# Fitting a minibinder to the strands of a putative glyoxylase

A histidine, the second of an adjacent pair, sits on a strand of this putative glyoxylase whose backbone is open to pairing with a 77-residue minibinder. All structures here are computed, and every reported effect rests on a model's assessment of the interface, with nothing measured.

Target sequence: MGIAGKMTASMIHHVSLGVRDLSLSGAFYDAALGALGLRRVFEDATAVGYGLTDGEDLLCLKLRPDAAPPGPGFHLAFAAPSRAAVDAFHRAALRVGGSDNGAPGLRPEYEENYYAAFLIDPDGHRIEAVSKGPSD

Starting binder: MRRFYSEEPENPAGYVEIVLRYPDGRRETFYIRSGEELLAAIDNSDDPALRRLREALESHMKLGLFSDDEWARRRAQ

Folding the sequences together gives this model.
Amino acid sequence: MGIAGKMTASMIHHVSLGVRDLSLSGAFYDAALGALGLRRVFEDATAVGYGLTDGEDLLCLKLRPDAAPPGPGFHLAFAAPSRAAVDAFHRAALRVGGSDNGAPGLRPEYEENYYAAFLIDPDGHRIEAVSKGPSD
Amino acid sequence: MRRFYSEEPENPAGYVEIVLRYPDGRRETFYIRSGEELLAAIDNSDDPALRRLREALESHMKLGLFSDDEWARRRAQ
């Protein structure tokens, strides 16, 4: 069969998070994900999508007035192109409503060269940016 | 047994949506109320949909939807 290679590529199209305030969370994710090279690729009155290609979101924020994060064990990690991008992700998000959940740094207990920063968004969602390359 | 992760919750709080896309363009949506619940389901299920989710999660390193402990295990593969 000629599709085996495509079957090993990512099957996850996107993840959606409930947020209580699209304007606030949009500002937060503009800053955090913008540092990682992601941008808004669609938006309307009830949703904002982030990704690399117009109409193809990787993350969707959905307006839900009573939104709350899921129970324990959820941790949304984004690939960062560099350690500098991880630093910028953390720094930028803290300016726009984010809370610190782990400063940028190596996490060798996870993996060699694992460089990550952790945040909590305005609705309580746990997010991370991670670079796995050798030092910049 | 009822598949709680495949049904949209009546109450809009406390879940995330994970949307898979198949090679033929069809989509499947999972409604996840906790990471611990998800990990238990994918570890103990022979459900074809959960097997596909497990495979997608294992093959894609850019989106982490696991506990820190489970994420570390997946990276070791």
């Amino acid at each position: 069969m000629g599709i085996a290679g495509k079957m090993t590529a990512s099957m996850i199209h996107h993840v959606s998070l409930g947020v209580r305030d699209l304007s606030l969370s949009g500002a937060f994710y503009d800053a955090a994900l913008g540092a990682l090279g992601l941008r808004r690729v669609f938006e309307d009155a009830t949703a904002v999508g982030y990704g690399l290609t117009d109409g193809e979101d990787l993350l969707c924020l959905k307006l839900r007035p009573d939104a709350a994060p899921p129970g324990p064990g959820f941790h949304l990690a984004f690939a960062a192109p560099s350690r500098a991008a991880v630093d910028a992700f953390h720094r930028a998000a803290l300016r726009v409503g984010g809370s610190d959940n782990g400063a940028p740094g190596l996490r060798p207990e996870y993996e060699e060269n694992y460089y990550a920063a952790f945040l909590i968004d305005p609705d309580g969602h746990r997010i991370e940016a991670v670079s796995k390359g050798p030092s910049d | 047994m009822r598949r709680f992760y495949s049904e949209e919750p009546e109450n809009p709080a406390g879940y995330v949506e994970i949307v898979l896309r198949y090679p033929d363009g069809r989509r499947e949506t999972f409604y996840i109320r906790s990471g611990e619940e998800l990990l238990a389901a994918i570890d103990n299920s022979d459900d074809p949909a959960l097997r596909r989710l497990r495979e997608a999660l294992e093959s894609h390193m850019k989106l982490g939807l696991f506990s820190d402990d489970e994420w570390a295990r997946r990276r070791a593969q």

Each round makes its replacements in the binder and is compared with the best design so far.

## The first strand and its neighbors

Round 1. Binder V19 pairs with the backbone of target H13 and H14, G64 pairs with target A77, and R75 has no steady partner. Does V19T + G64I + R75K reduce predicted binding?

Result: No, predicted binding holds, and the starting design stays. T19 keeps the pairing, plausibly because threonine, like valine, suits strands. I64 only grazes target A77.

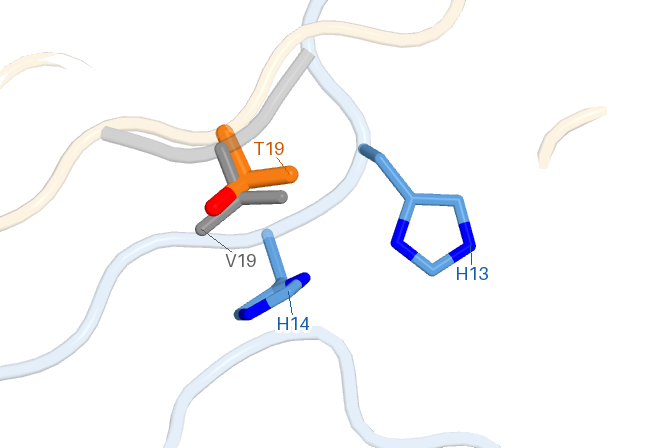
V19T beside target H13 and H14, with the old side chain gray, the new one orange and target residues blue. Dashes in these pictures mark polar contacts in a single prediction; the text follows the consensus of the predictions, so the two can differ.

Round 2. Binder Y15 hydrogen-bonds to target R64, E17 forms salt bridges with target K62 and R64, and F66 brushes target H75. Evaluate the effect of Y15F + E17F + F66L on predicted affinity.

Result: Predicted affinity decreases, and the set is dropped. The model cannot place this binder reliably. Removing both a hydroxyl and a carboxylate may leave the basic patch without polar partners.

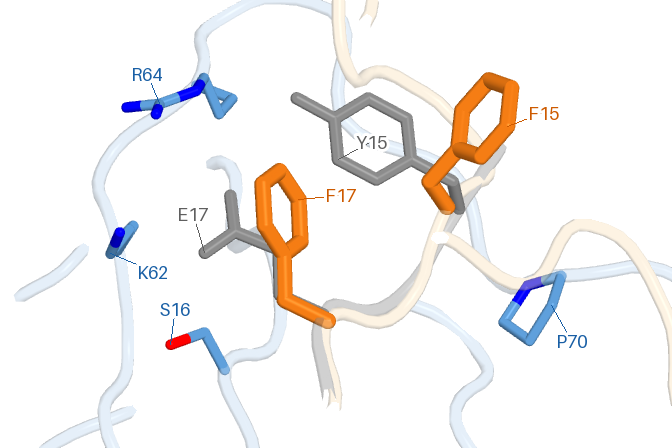
E17F and Y15F near target S16, K62 and R64.

Round 3. Besides its salt bridges, binder E17 pairs with target S16. Binder A56 lies lightly against target M11 and I12, and S59 against target T8. True or false: E17Y + A56I + S59M makes a weaker predicted binder.

Result: True, far weaker in the model, so it is discarded. No dependable arrangement emerges. A ring at binder position 17 may fit poorly, though it has never been tried alone.

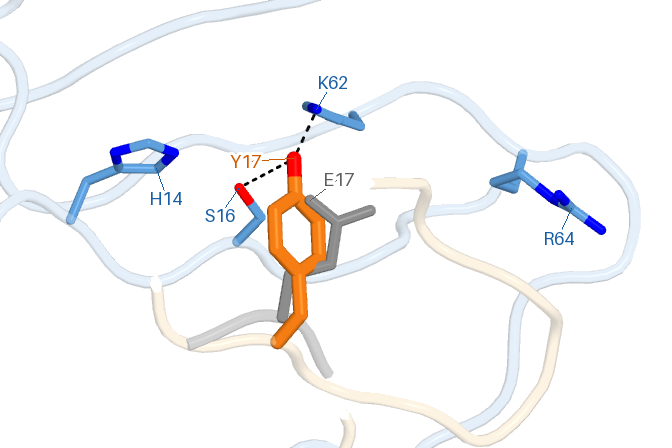
E17Y near target S16, K62 and R64.

Round 4. Binder V19 and R21 rest on target H14 and H13, respectively, while R33 bonds to the backbone of target G71. Is V19Y + R21L + R33F bad news for predicted binding?

Result: Yes, very bad news for the prediction, and the starting design remains. The binder's placement is too uncertain for contacts to explain the loss.

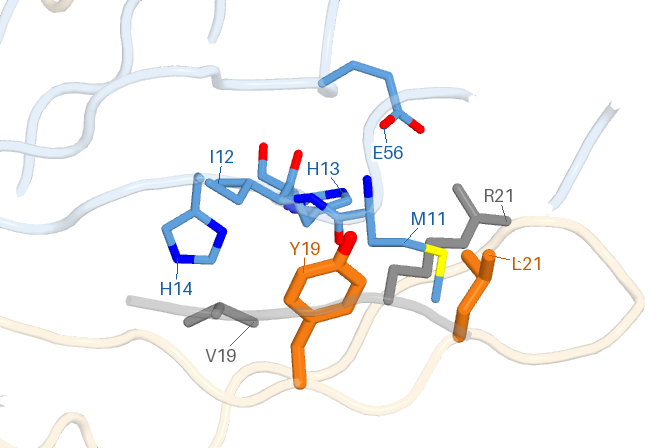
V19Y and R21L laid onto the earlier design's pose, beside target M11, H13 and H14.

## Between the paired strands

Round 5. Binder N11 has no steady contact, E17 reaches target K62 and R64, and L63 rests on target I12. Were the binder to carry N11L + E17Q + L63I, how would it fare?

Result: Likely better, and all three carry forward. The binder shifts. L11 settles on target S16 and L17, and Q17 hydrogen-bonds to target S16 without the salt bridges. I63 pairs with target A77 and nestles among V15, L58, L76 and F78. The added nonpolar packing probably outweighs the lost charge pairs.

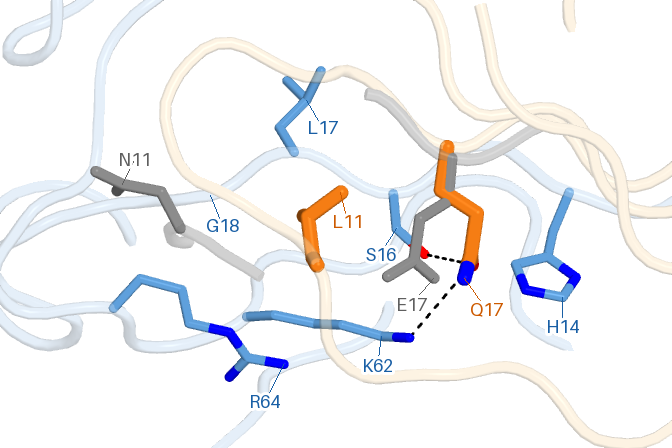
E17Q and N11L near target S16, L17, K62 and R64.

Round 6. Binder L20 touches target M11 and I12, R21 contacts target S10, M11 and H13, and G64 now lacks a steady partner. Does L20I + R21E + G64H reduce predicted binding?

Result: No, predicted binding holds, and the round 5 design stays. In a shifted pose, I20 keeps its partners, E21 loses the bond to target S10, and H64 bonds to target H75 and E128. Gains and losses may cancel.

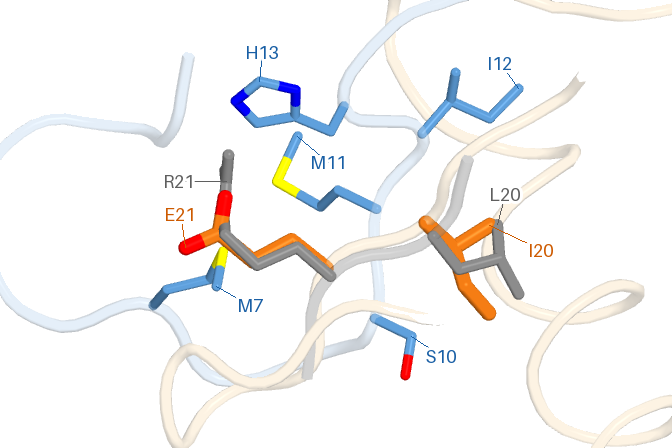
R21E and L20I beside target S10, M11, I12 and H13.

Round 7. Binder Q17 hydrogen-bonds to target S16, and M61 lies on target F74 and L76. Evaluate the effect of Q17E + M61D on predicted affinity.

Result: Predicted affinity increases, and both are kept. E17 holds target S16 and regains the salt bridge to target K62. D61 hardly touches the target, but the pose shifts so that binder K62 and G64 pair with target A79 and A77. Either the charge pair or the new alignment could account for the gain.

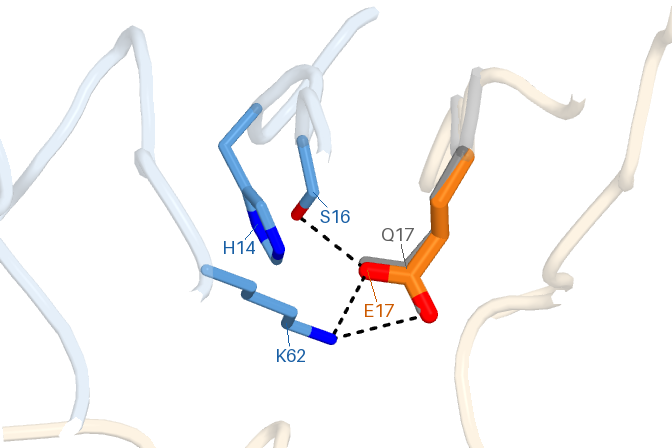
Q17E beside target S16 and K62.

## The loop before the third strand

Round 8. Binder V19 lies on target H13 and H14, H60 skims target K132, and K62 contacts target L52 and A79. True or false: V19E + H60L + K62R makes a weaker predicted binder.

Result: False, it is predicted to be stronger, and all three are kept. E19 preserves the backbone pairing. L60 covers target A77, F78 and A79, while R62 adds target L58. Leucine and the long stem of arginine plausibly suit this nonpolar surface.

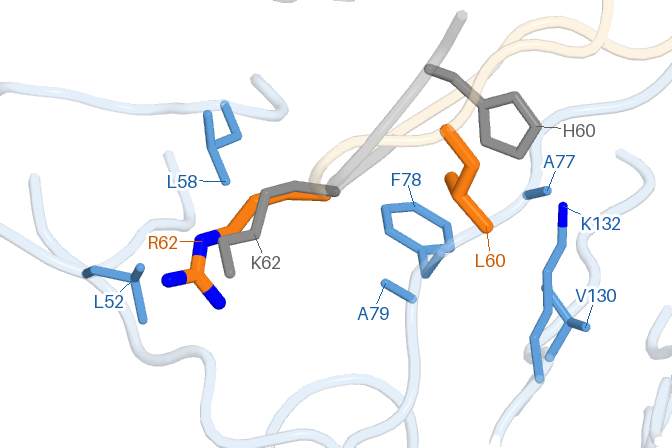
K62R and H60L near target L52, L58, A77, F78 and A79.

Round 9. Binder L11 rests on target S16 and L17, D61 grazes target S10 and A79, and R62 lies on target L52 and L58. Is L11M + D61E + R62M bad news for predicted binding?

Result: Yes, predicted binding falls sharply, and the set is dropped. M11 keeps the same partners, E61 remains marginal, and M62 trades target L52 for L38. Such modest changes do not explain so large a loss.

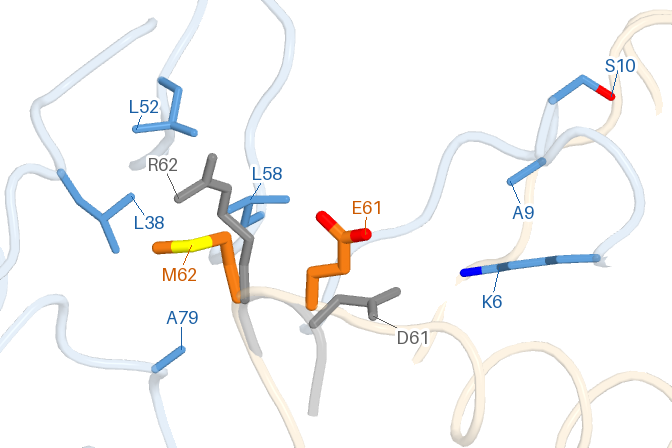
R62M and D61E near target L38, L52, L58 and A79.

## The flanking loops and the hydrophobic patch

Round 10. Binder E10 forms a salt bridge with target R64, L11 lies on target S16 and L17, and F66 pairs with target H75 and covers A77. Were the binder to carry E10P + L11N + F66P, how would it fare?

Result: Likely far worse, so the round 8 design stays. The pose shifts and all three positions lose their hold. Proline has no backbone NH to donate, so P66 probably interrupts the strand pairing.

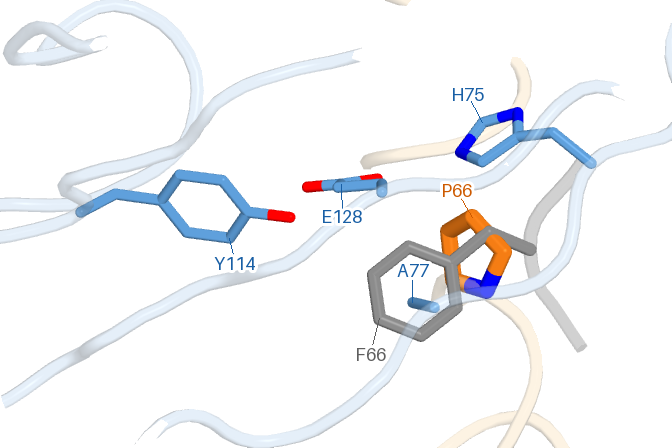
F66P near target H75, A77 and E128.

Round 11. Binder G35 bonds to the backbone of target P72, A56 touches target M11, and S67 skims target G73 and F74. Does G35A + A56D + S67I reduce predicted binding?

Result: No, it increases predicted binding, and all three carry forward. A35 adds contact with target G73. D56 meets target S10 and I12 and hydrogen-bonds to the backbone of M11, which may steady that loop. I67 stays peripheral, while binder D68 gains a salt bridge to target R126.

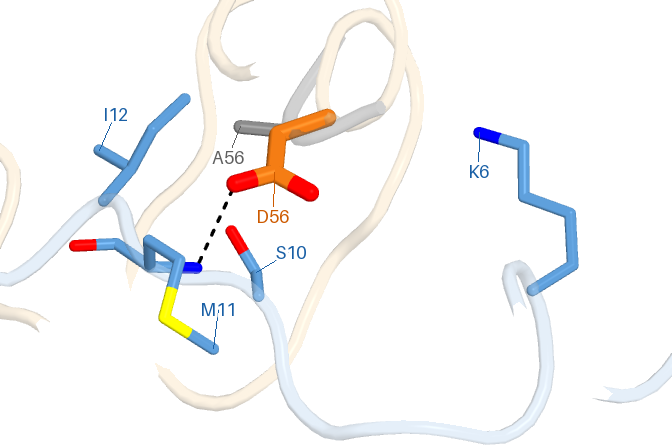
A56D beside target S10, M11 and I12.

Round 12. Binder L11 contacts target S16 and L17, I63 sits against target V15 and F78, and I67 brushes target G73 through H75. Evaluate the effect of L11N + I63L + I67S on predicted affinity.

Result: Predicted affinity decreases greatly, and these reversions are dropped. N11 loses its contacts and S67 barely reaches the target. L63 adds target L58 and L76, but the binder shifts. Losing the leucine at binder position 11, also replaced in rounds 9 and 10, may contribute.

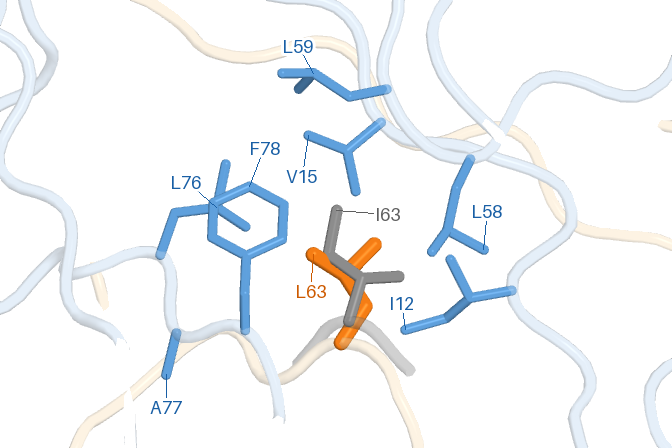
I63L among target V15, L58, L76 and F78.

Round 13. Binder D56 holds target S10 through I12, L60 covers target A77 through A79, and G64 pairs with target A77. True or false: D56T + L60P + G64L makes a weaker predicted binder.

Result: True, much weaker in the model, and it is discarded. The pose moves, T56 and P60 lose steady contact, and L64 only grazes target A77. Earlier designs tolerated larger residues at binder position 64, so the other two are likelier suspects.

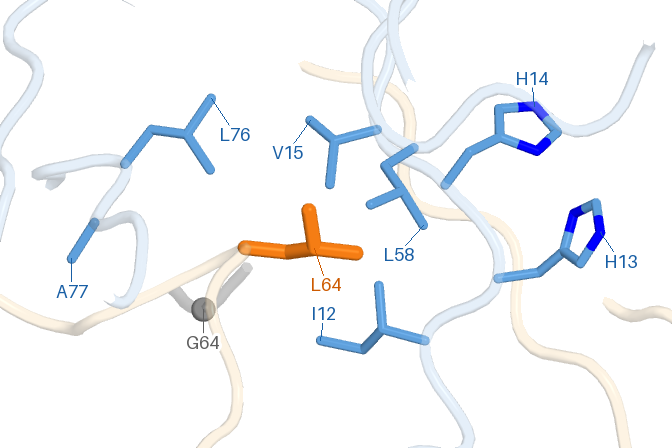
G64L near target V15, L76 and A77.

Round 14. Binder A35 touches target P72 and G73, I63 meets target V15 and F78, and F66 lies across target H75, A77 and E128. Is A35G + I63F + F66V bad news for predicted binding?

Result: Yes, the predicted loss is large, and the round 11 design stays. G35 gives up target G73, and V66 retains only target H75. F63 touches more residues, but binder I18 loses target V15, perhaps crowded out by the ring.

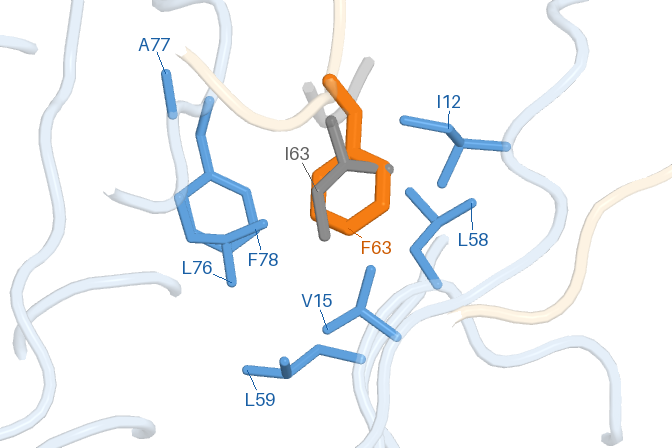
I63F among target I12, V15, L58, L76 and F78.

## The ends of the paired strands

Round 15. Binder E10 lies near target R64, and I32 rests on target F74. Binder D68 hydrogen-bonds along target G73 through H75 and forms a salt bridge with R126. Were the binder to carry E10R + I32F + D68N, how would it fare?

Result: Likely much worse, so the set is dropped. F32 keeps its partner, but R10 brings positive charge close to target R64, and N68 holds only target G73. Removing two acids near target arginines is a plausible cause.

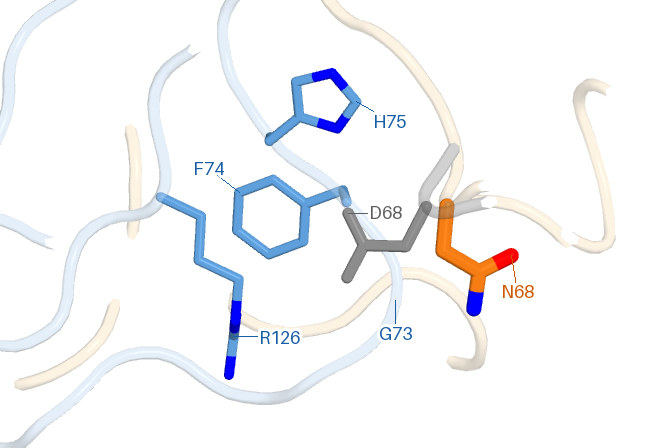
D68N beside target G73, F74, H75 and R126.

Round 16. Binder A13 and G14 skim the target loop around A68, while R21 pairs with target M11 and lies on H13 and H14. Does A13Y + G14V + R21I reduce predicted binding?

Result: Yes, it reduces predicted binding greatly and is discarded. Y13 makes little contact, V14 presses on target A68 and P70, and I21 loses target H14. Binder L11 leaves target S16 and L17, suggesting that the added bulk displaces its loop.

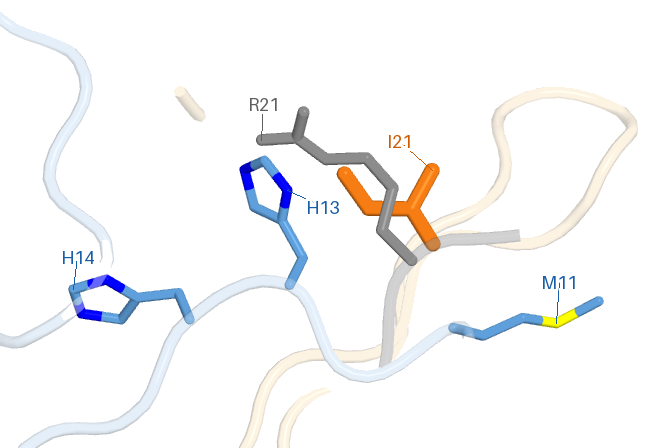
R21I beside target M11, H13 and H14.

## The whole interface

The best design overall comes from round 11. It has a confidently modelled interface and is predicted to bind far better than the start.

Final binder: MRRFYSEEPELPAGYVEIELRYPDGRRETFYIRSAEELLAAIDNSDDPALRRLREDLESLDRIGLFIDDEWARRRAQ

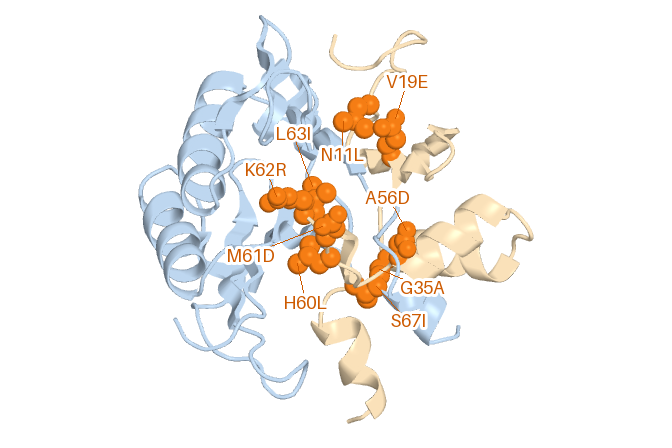
The final complex, with the target pale blue, the binder pale orange and side chains that differ from the start as orange spheres.

The predictions favor backbone pairing along two target stretches: binder positions 17, 19 and 21 against target M11 through S16, and binder positions 62, 64, 66 and 68 against target G73 through A79. Because replacements came in groups, individual side-chain preferences remain inferences.

The favored nonpolar contacts are binder L11 on target S16 and L17, L60 on target A77 through A79, I63 against target V15 and F78, and F66 over target H75. Binder R62 lays a long side chain on target L52 and L58, and the small A35 meets target G73. Acids suit the edges, with binder E17 by target K62, D56 at the backbone of target M11, and D68 by target H75 and R126.

The predictions argue against rings at binder positions 17, 19 and 63, proline at 60 or 66, extra bulk at 13 and 14, and positive charge facing target R64. They also show that a side chain touching more target residues need not make a better design.